# A nanobody against a bacterial hemerythrin-like protein

Target, a bacterial hemerythrin-like domain-containing protein (possibly a single domain of it): MKDLKWKDEYLVGIPAIDFQHRRIFDCIISIFGGPTDDDKLRAEAGIIKLLGLLQQHFALEESMMLALSYPELEEHIEEHRQFNADVHDLAQKSLRTKSGVSREAIRITHKWLTEHIMTRDRDYAAFFANPAHQSGNLKRGAK

Starting nanobody: QVQLQESGGGLVQPGGSLRLSCAASGTIISILVMGWYRQAPGKERELVASIVIGRSILYAESVEGRFTISRDNVKNTLYLQMNSLKPEDTAMYYCRDFNTDSWGQGTQVTVSS

Computed backbone of the complex, before any changes:
Amino acid sequence: MKDLKWKDEYLVGIPAIDFQHRRIFDCIISIFGGPTDDDKLRAEAGIIKLLGLLQQHFALEESMMLALSYPELEEHIEEHRQFNADVHDLAQKSLRTKSGVSREAIRITHKWLTEHIMTRDRDYAAFFANPAHQSGNLKRGAK
Amino acid sequence: QVQLQESGGGLVQPGGSLRLSCAASGTIISILVMGWYRQAPGKERELVASIVIGRSILYAESVEGRFTISRDNVKNTLYLQMNSLKPEDTAMYYCRDFNTDSWGQGTQVTVSS
């Protein structure tokens, strides 16, 4: 539980993105909550909510990368697509099994997200912070 | 704050069809995830179907192929088309918004001869 909490080292320096990252981590922690008999319904709802939070978040990131002509947009989109598919499969398994989603599956999901933030999201954040890469500076060029 | 109102339940014969509606109102704009639940007498409430707008649809195994969830983004209305109904589909059906954890009051579906 404590090792799944938000850490300041996850900040990428873009307030709207950092806010959405925090919401996603809070949702993951809520899925982990209590192992009691009522936990299956709550965990199911948590994973379904997580799908929605990820869709909203990835759409924002991808639109920002597109607007600023981020060179690695396509690779970033592919990673988002694969992760969305993985979380969808977790949700499907939760509906089809008596025990629901495992704690191990949630820990793997958290690890993937943390690594994605600390590498890929930081790369685009650094790109956006460089004034030479602002779209308004390239009026005639398509790069 | 989202308010949810279900309609469309009723009595049908086995093999029949019904279409449930859930009108959503209130602070909405980003209703990303909604779903249908059902609860038969003496049983736990169970998820029937859910939809993430623009992404994915999930169905319970018992209704897959017979039920279809959909949404009208203009009317902010969630639908559940129920075909090939069976007596075991008899239940109170509830609409849920997962972001606000809001529930409707339910609509009864009864499948019997």
């Amino acid at each position: 539980m404590k090792d799944l909490k938000w850490k300041d080292e996850y900040l990428v320096g873009i307030p709207a993105i950092d806010f959405q990252h925090r919401r996603i981590f809070d949702c993951i922690i809520s899925i982990f909550g209590g192992p009691t008999d009522d936990d299956k319904l709550r965990a199911e709802a948590g994973i379904i909510k997580l799908l929605g939070l990820l869709q909203q978040h990835f759409a924002l990131e991808e639109s920002m990368m597109l607007a600023l002509s981020y060179p690695e947009l396509e690779e970033h989109i592919e990673e988002h697509r694969q992760f969305n598919a993985d979380v969808h499969d977790l949700a499907q398994k939760s509906l089809r099994t008596k025990s629901g989603v495992s704690r191990e599956a949630i820990r793997i999901t958290h690890k993937w997200l943390t690594e994605h933030i600390m590498t890929r999201d930081r790369d685009y954040a650094a790109f956006f912070a460089n004034p030479a890469h602002q779209s308004g500076n390239l009026k005639r060029g398509a790069k | 704050q989202v308010q949810l109102q279900e309609s469309g339940g009723g009595l049908v014969q086995p093999g029949g069809s019904l279409r449930l509606s859930c009108a959503a109102s209130g602070t909405i704009i980003s209703i990303l995830v909604m779903g249908w639940y059902r609860q038969a007498p003496g049983k736990e409430r169970e998820l029937v179907a859910s939809i993430v707008i623009g992404r994915s649809i999930l169905y319970a195994e018992s209704v897959e192929g017979r039920f279809t969830i959909s949404r009208d983004n203009v009317k902010n209305t969630l639908y559940l088309q129920m075909n090939s109904l069976k007596p075991e589909d008899t239940a109170m059906y509830y609409c849920r918004d997962f972001n606000t954890d809001s529930w409707g009051q339910g609509t009864q579906v009864t499948v019997s001869s």

The site lies on the target's helices, where a largely nonpolar patch formed by Leu41, Ala45, Ile48, Leu51, Ala91 and Leu95 is bordered by polar side chains. The nanobody meets it with its three complementarity-determining regions (CDRs) and part of its framework. Framework Tyr37 rests against target Leu41, Leu47 covers target Ile48 and Leu95, and Glu64 forms a salt bridge with target Arg96. Numbering is sequential along each chain and follows no antibody convention.

All structures here are computed, so every effect on binding is a prediction and not a measurement. Each mutant carries one or more swaps in the binder and is compared with the reference, the best design up to that point, beginning with the starting nanobody.

Mutant 1. The swap p.Ile29Leu alters a CDR1 residue that has no persistent contact with the target. Placed in the reference, it is predicted to leave binding about where it was. Leu29 also stays clear of the target, although binder Val52 gains a contact with target Gly52. Exchanging similar hydrocarbon side chains outside the interface probably changes little, and the swap is not kept.

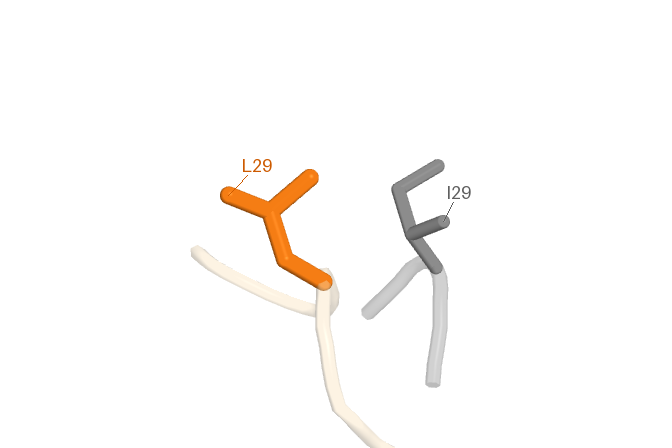
The swap p.Ile29Leu, with the old side chain in gray and the new in orange; target residues, blue in the close-ups, are too distant to appear here. Only one of the repeated predictions is pictured each time, with dashes for its possible hydrogen bonds; the text goes by what most predictions agree on, which may be fewer bonds.

Mutant 2. This mutant combines p.Gly54Tyr and p.Leu58Val in CDR2. Gly54 has no lasting target contact, whereas Leu58 lies against target His88, Ala91, Gln92 and Leu95. The modelled complex binds less tightly than the reference. Tyr54 reaches target Gln55, but the shorter Val58 loses His88 while keeping its other partners. Reduced coverage of this helix may be the cost, or the loop may need the flexibility of glycine; the effects cannot be separated. Both swaps are dropped.

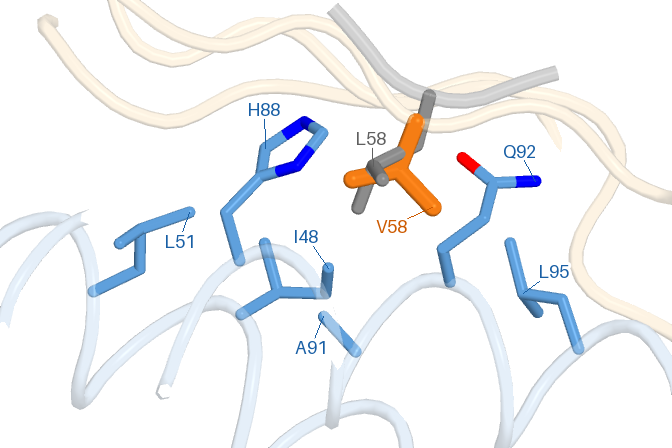
The swap p.Leu58Val beside target Ile48, Leu51, His88, Ala91, Gln92 and Leu95.

Mutant 3. The swap p.Ser50Asp replaces a small CDR2 residue that sits against target Ile48. The binder bearing it is predicted to fall far short of the reference, and it cannot be placed reliably on the target. A likely reason is that a carboxylate in this nonpolar setting must shed water with no positive partner to compensate. Ser50 stays.

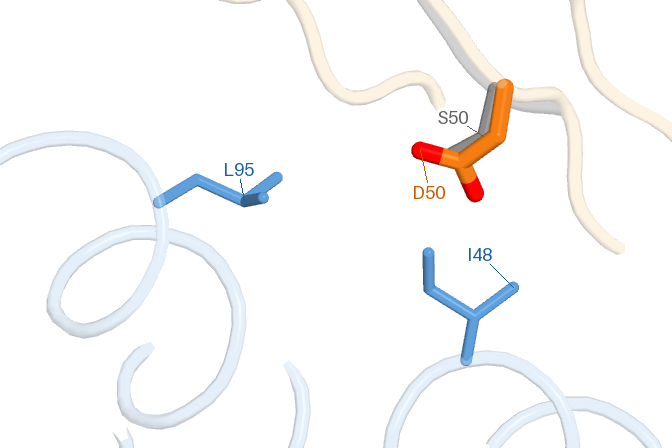
The swap p.Ser50Asp near target Ile48 and Leu95.

Mutant 4. Here p.Ser56His accompanies p.Leu58Thr, both in CDR2. Ser56 only grazes target His88, while Leu58 spans the helical face from His88 to Leu95. The computed result is that binding deteriorates sharply, and no dependable complex emerges. Threonine offers less nonpolar surface than leucine, and histidine may crowd the neighboring helix, but either or both could be responsible. Neither is retained.

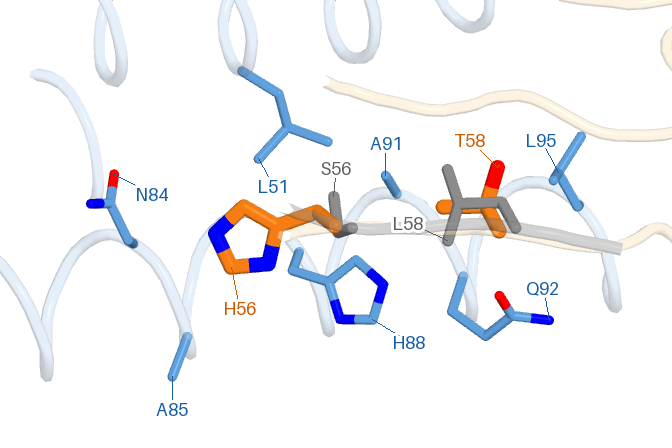
The swaps p.Leu58Thr and p.Ser56His, with target residues including Leu51, His88, Ala91, Gln92 and Leu95.

Mutant 5. The swap p.Phe98Tyr adds a hydroxyl to the CDR3 ring that lies over target Ala45 and Ile48. Little or no effect on affinity is expected. Tyr98 keeps the same partners, and binder Val52 picks up target Gly52. The shared aromatic ring apparently supplies the packing, with the hydroxyl tolerated. The reference keeps Phe98.

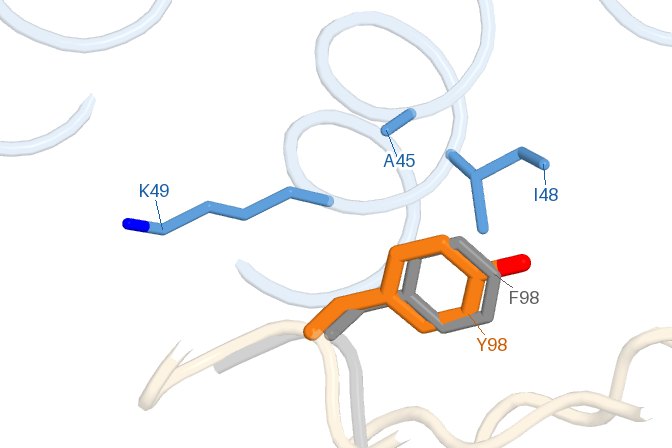
The swap p.Phe98Tyr beside target Ala45, Ile48 and Lys49.

Mutant 6. The swap p.Arg96Ser shortens the binder's own Arg96, at the base of CDR3, which makes only a glancing contact with target Ala45. This variant has lower predicted affinity than the reference. Ser96 makes no sustained target contact, while binder Arg45 comes to rest against target Leu41. These small changes do not explain the decline; the arginine may help to shape CDR3. It remains in place.

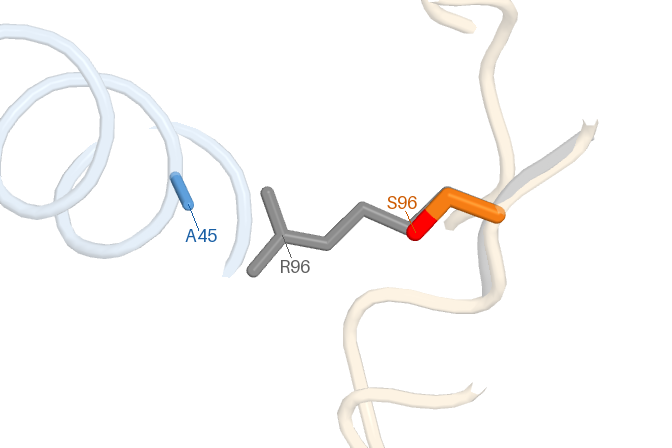
The binder swap p.Arg96Ser near target Ala45.

Mutant 7. The swap p.Tyr59Phe removes a hydroxyl from a CDR2 residue that brushes target Gln92, Leu95 and Arg96. In the reference background, it leaves predicted binding essentially unchanged. Phe59 forms a backbone hydrogen bond to target Gln92, and binder Ile53 meets target Gln56. The hydroxyl seems dispensable, and the added contacts bring no evident advantage. The swap is not adopted.

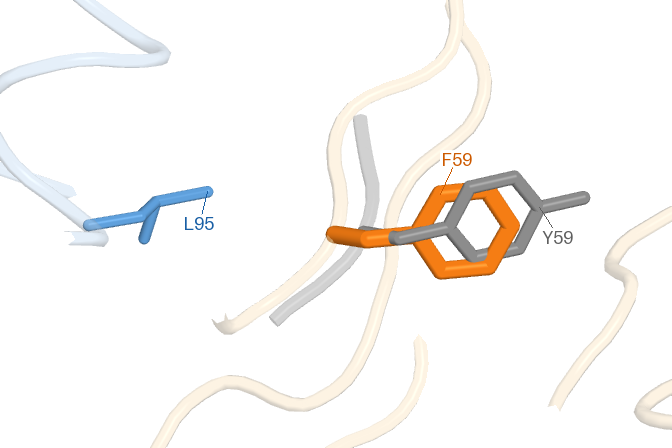
The swap p.Tyr59Phe near target Leu95.

Mutant 8. The swap p.Ser50Trp puts the largest side chain where serine adjoins target Ile48. The complex is predicted to be much weaker than that of the reference, and its arrangement is uncertain. Tryptophan can bury nonpolar surface, but its rigid double ring probably does not fit the space available here. Serine is retained.

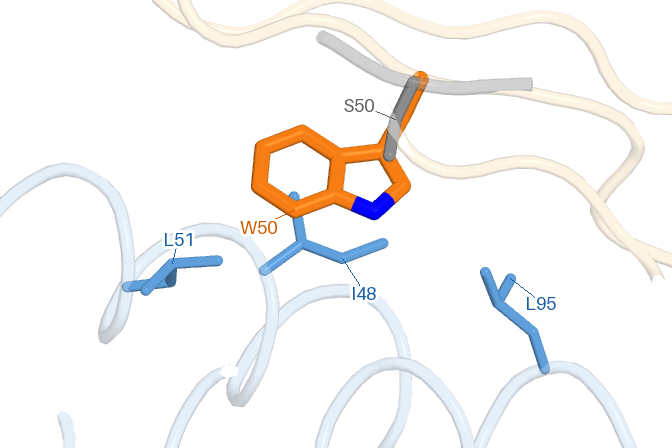
The swap p.Ser50Trp beside target Ile48, Leu51 and Leu95.

Mutant 9. The swap p.Phe98Asp exchanges the CDR3 ring covering target Ala45 and Ile48 for a short acidic side chain. The binder bearing it greatly underperforms the reference in the prediction, with no trustworthy binding geometry. Since tyrosine is tolerated here, the likely causes are the loss of the ring and the arrival of a charge against hydrocarbon. The swap is discarded.

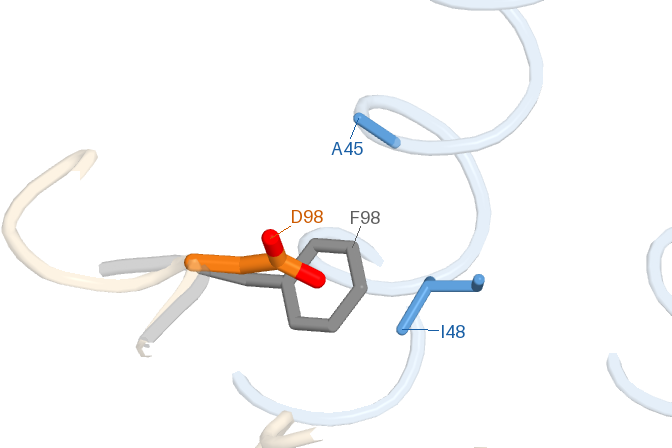
The swap p.Phe98Asp, with the variant superimposed on the reference pose, beside target Ala45 and Ile48.

Mutant 10. The swap p.Arg96Gln gives a fairly long, neutral side chain to the CDR3 position that skims target Ala45. Here, predicted binding deteriorates. Gln96 has no stable target contact, though binder Val52 gains target Gly52. Serine and glutamine both fall short, suggesting that arginine's charge or full reach matters in a way the interface contacts do not reveal. The binder keeps Arg96.

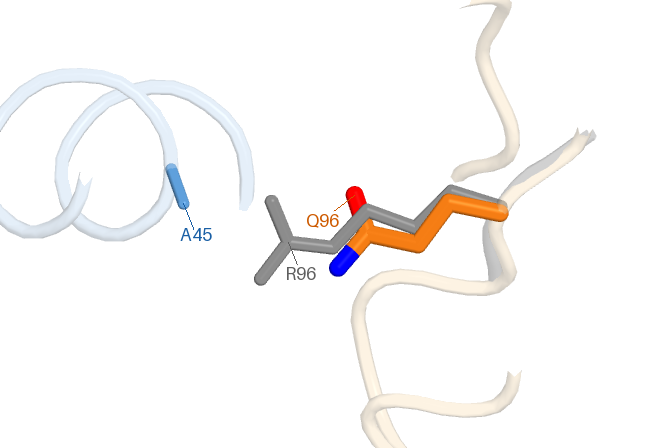
The binder swap p.Arg96Gln near target Ala45.

Mutant 11. This mutant pairs p.Leu32Ile with p.Val33Ala in CDR1, where Leu32 contacts target Gln56 and Val33 contacts target Ile48. The expected effect on affinity is beneficial. Ile32 lies against target Gly52 as well as Gln56, Ala33 touches Ile48 only lightly, and binder Ser56 gains a hydrogen bond to target His88. Glycine leaves the helix surface open, so the reshaped loop may settle more closely there, although neither swap can be credited alone. Both are carried forward in the new reference.

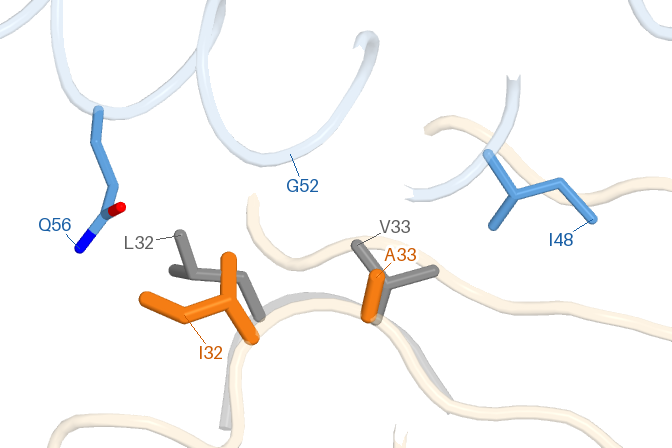
The swaps p.Leu32Ile and p.Val33Ala beside target Ile48, Gly52 and Gln56.

Mutant 12. The swaps p.Val52Leu in CDR2 and p.Asn99Gln in CDR3 each add a methylene group. Val52 rests on target Leu51, and Asn99 hydrogen-bonds to target Arg23. The variant's predicted affinity is similar to that of the reference. Leu52 retains Leu51, but Gln99 only skirts target Arg23 and Lys49. Binder Ile32 gains target Lys49 and Leu53, and binder Gly54 forms a backbone hydrogen bond to target Gln55, while the bond from binder Ser56 to target His88 disappears. Gains and losses may cancel, and neither swap is kept.

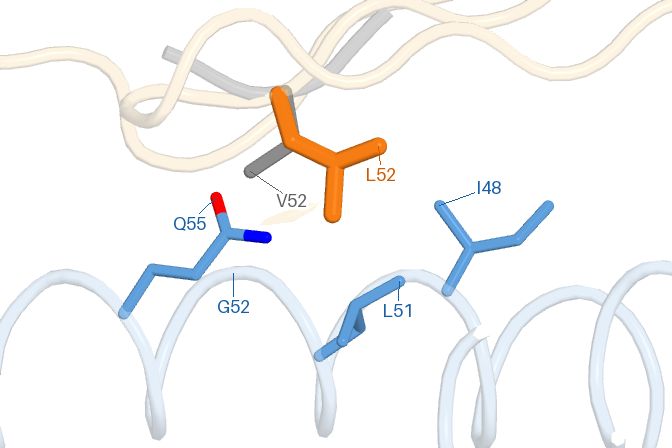
The swap p.Val52Leu beside target Ile48, Leu51, Gly52 and Gln55.

Mutant 13. The swap p.Asn99Asp converts the CDR3 amide that hydrogen-bonds to target Arg23 into a carboxylate of similar size. Placed in the reference, it shifts predicted binding favorably. Asp99 forms salt bridges with target Arg23 and Lys49. Binder Ile32 adds target Leu53, Val52 adds target Gly52, and Ser56 moves its hydrogen bond from target His88 to Gln55. Charge complementarity is the likely cause: unlike aspartate at binder position 50 or 98, this one faces basic partners. The mutant becomes the reference.

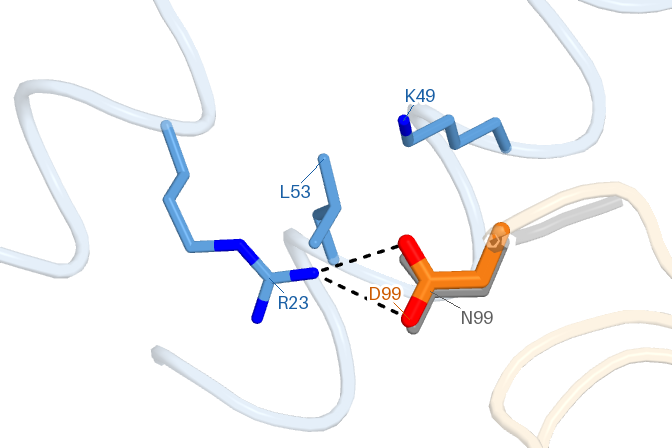
The swap p.Asn99Asp with target Arg23, Lys49 and Leu53.

Mutant 14. This mutant combines p.Ser50Phe, next to target Ile48, with p.Asp99Ser, at the residue bridging target Arg23 and Lys49. Its complex is computed to bind less tightly than the reference. Phe50 contacts target Ile48, Leu51, Ala91 and Leu95, whereas Ser99 merely brushes Lys49. Binder Leu47 gains target Glu44, binder Arg55 gains target Asn84, and Ser56 switches back to target His88. Binder Ile32 and Val52 lose target Leu53 and Gly52, respectively. The lost salt bridges plausibly outweigh the added packing, but phenylalanine's own effect is unresolved. Evidently position 50 can house a single ring in the model. Both swaps are dropped.

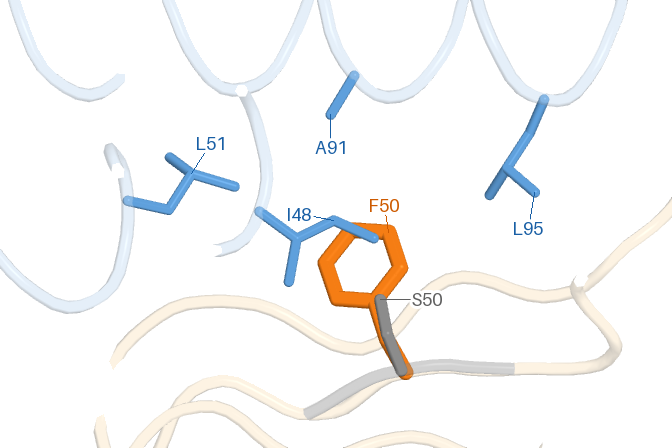
The swap p.Ser50Phe among target Ile48, Leu51, Ala91 and Leu95.

Mutant 15. The swaps p.Ser56Phe and p.Phe98Trp enlarge a residue in each of CDR2 and CDR3. Ser56 hydrogen-bonds to target Gln55, and Phe98 covers target Ala45 and Ile48. The binder bearing them is predicted to perform far below the reference and finds no well-defined position on the target. Phenylalanine cannot make serine's side-chain hydrogen bond, and either larger residue could crowd the interface. The reference stands.

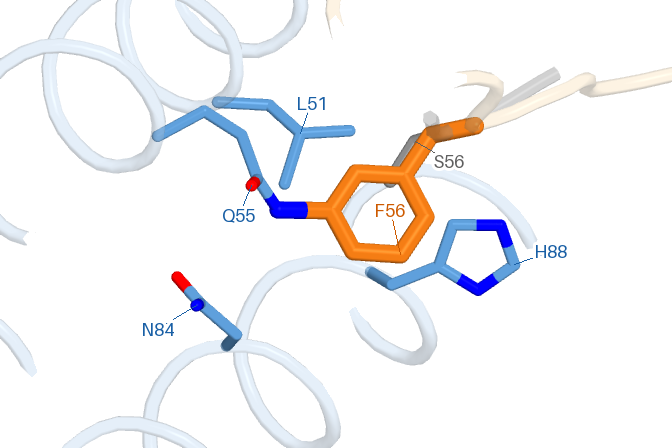
The swap p.Ser56Phe near target Leu51, Gln55, Asn84 and His88.

Mutant 16. Here p.Ser50Arg joins p.Phe98Val, changing two residues that contact target Ile48, with Phe98 also covering Ala45. Predicted binding deteriorates severely, and the complex cannot be modelled with confidence. Arginine may force a charge into the nonpolar patch, while valine may be too short to replace the ring. Their separate contributions are unknown, and neither is kept.

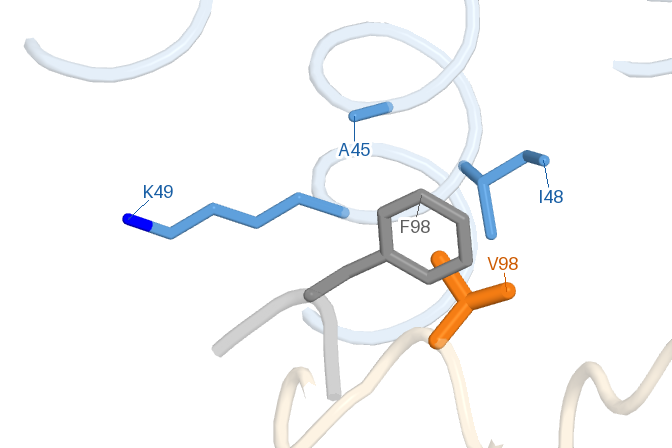
The swap p.Phe98Val beside target Ala45, Ile48 and Lys49.

The best design overall is mutant 13, which carries p.Leu32Ile, p.Val33Ala and p.Asn99Asp. It is predicted to bind far better than the starting nanobody, and its interface is modelled with confidence.

Final nanobody: QVQLQESGGGLVQPGGSLRLSCAASGTIISIIAMGWYRQAPGKERELVASIVIGRSILYAESVEGRFTISRDNVKNTLYLQMNSLKPEDTAMYYCRDFDTDSWGQGTQVTVSS

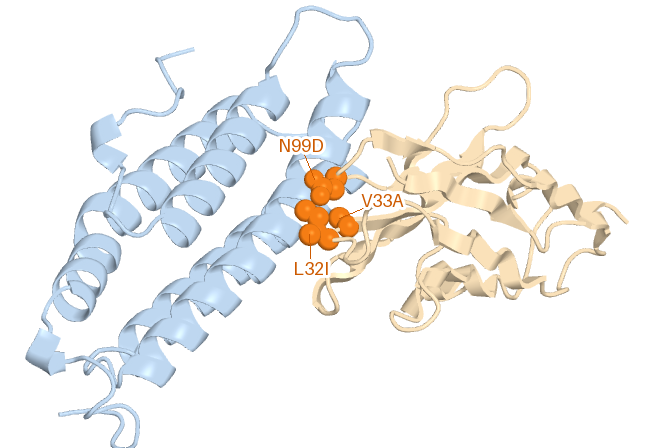
The whole final complex, with the target in pale blue, the binder in pale orange and the side chains that differ from the start as orange spheres.

For this target, the predictions favor a closely fitted, uncharged core. Binder Ala33, Leu47, Ser50 and Phe98 surround target Ile48, while Tyr37 covers target Leu41, Val52 covers Leu51 and Gly52, and Leu58 spans His88 to Leu95. Binder position 98 suits phenylalanine or tyrosine, and serine remains the best-supported choice at 50. In CDR1, Ile32 and Ala33 are favored as a pair, with the isoleucine lying along target Gly52, Leu53 and Gln56.

At the rim, the predictions favor matched polar groups: Asp99 facing target Arg23 and Lys49, alongside the retained Glu64 facing target Arg96 and Ser56 within reach of target Gln55. They also favor keeping the binder's Arg96, despite its slight contact. They argue against aspartate at binder position 50 or 98 and tryptophan at 50. Shortening Leu58, enlarging Ser56, and placing arginine at 50 or valine or tryptophan at 98 also look unfavorable, though each appears only alongside another swap. Extra contacts alone do not ensure better predicted binding.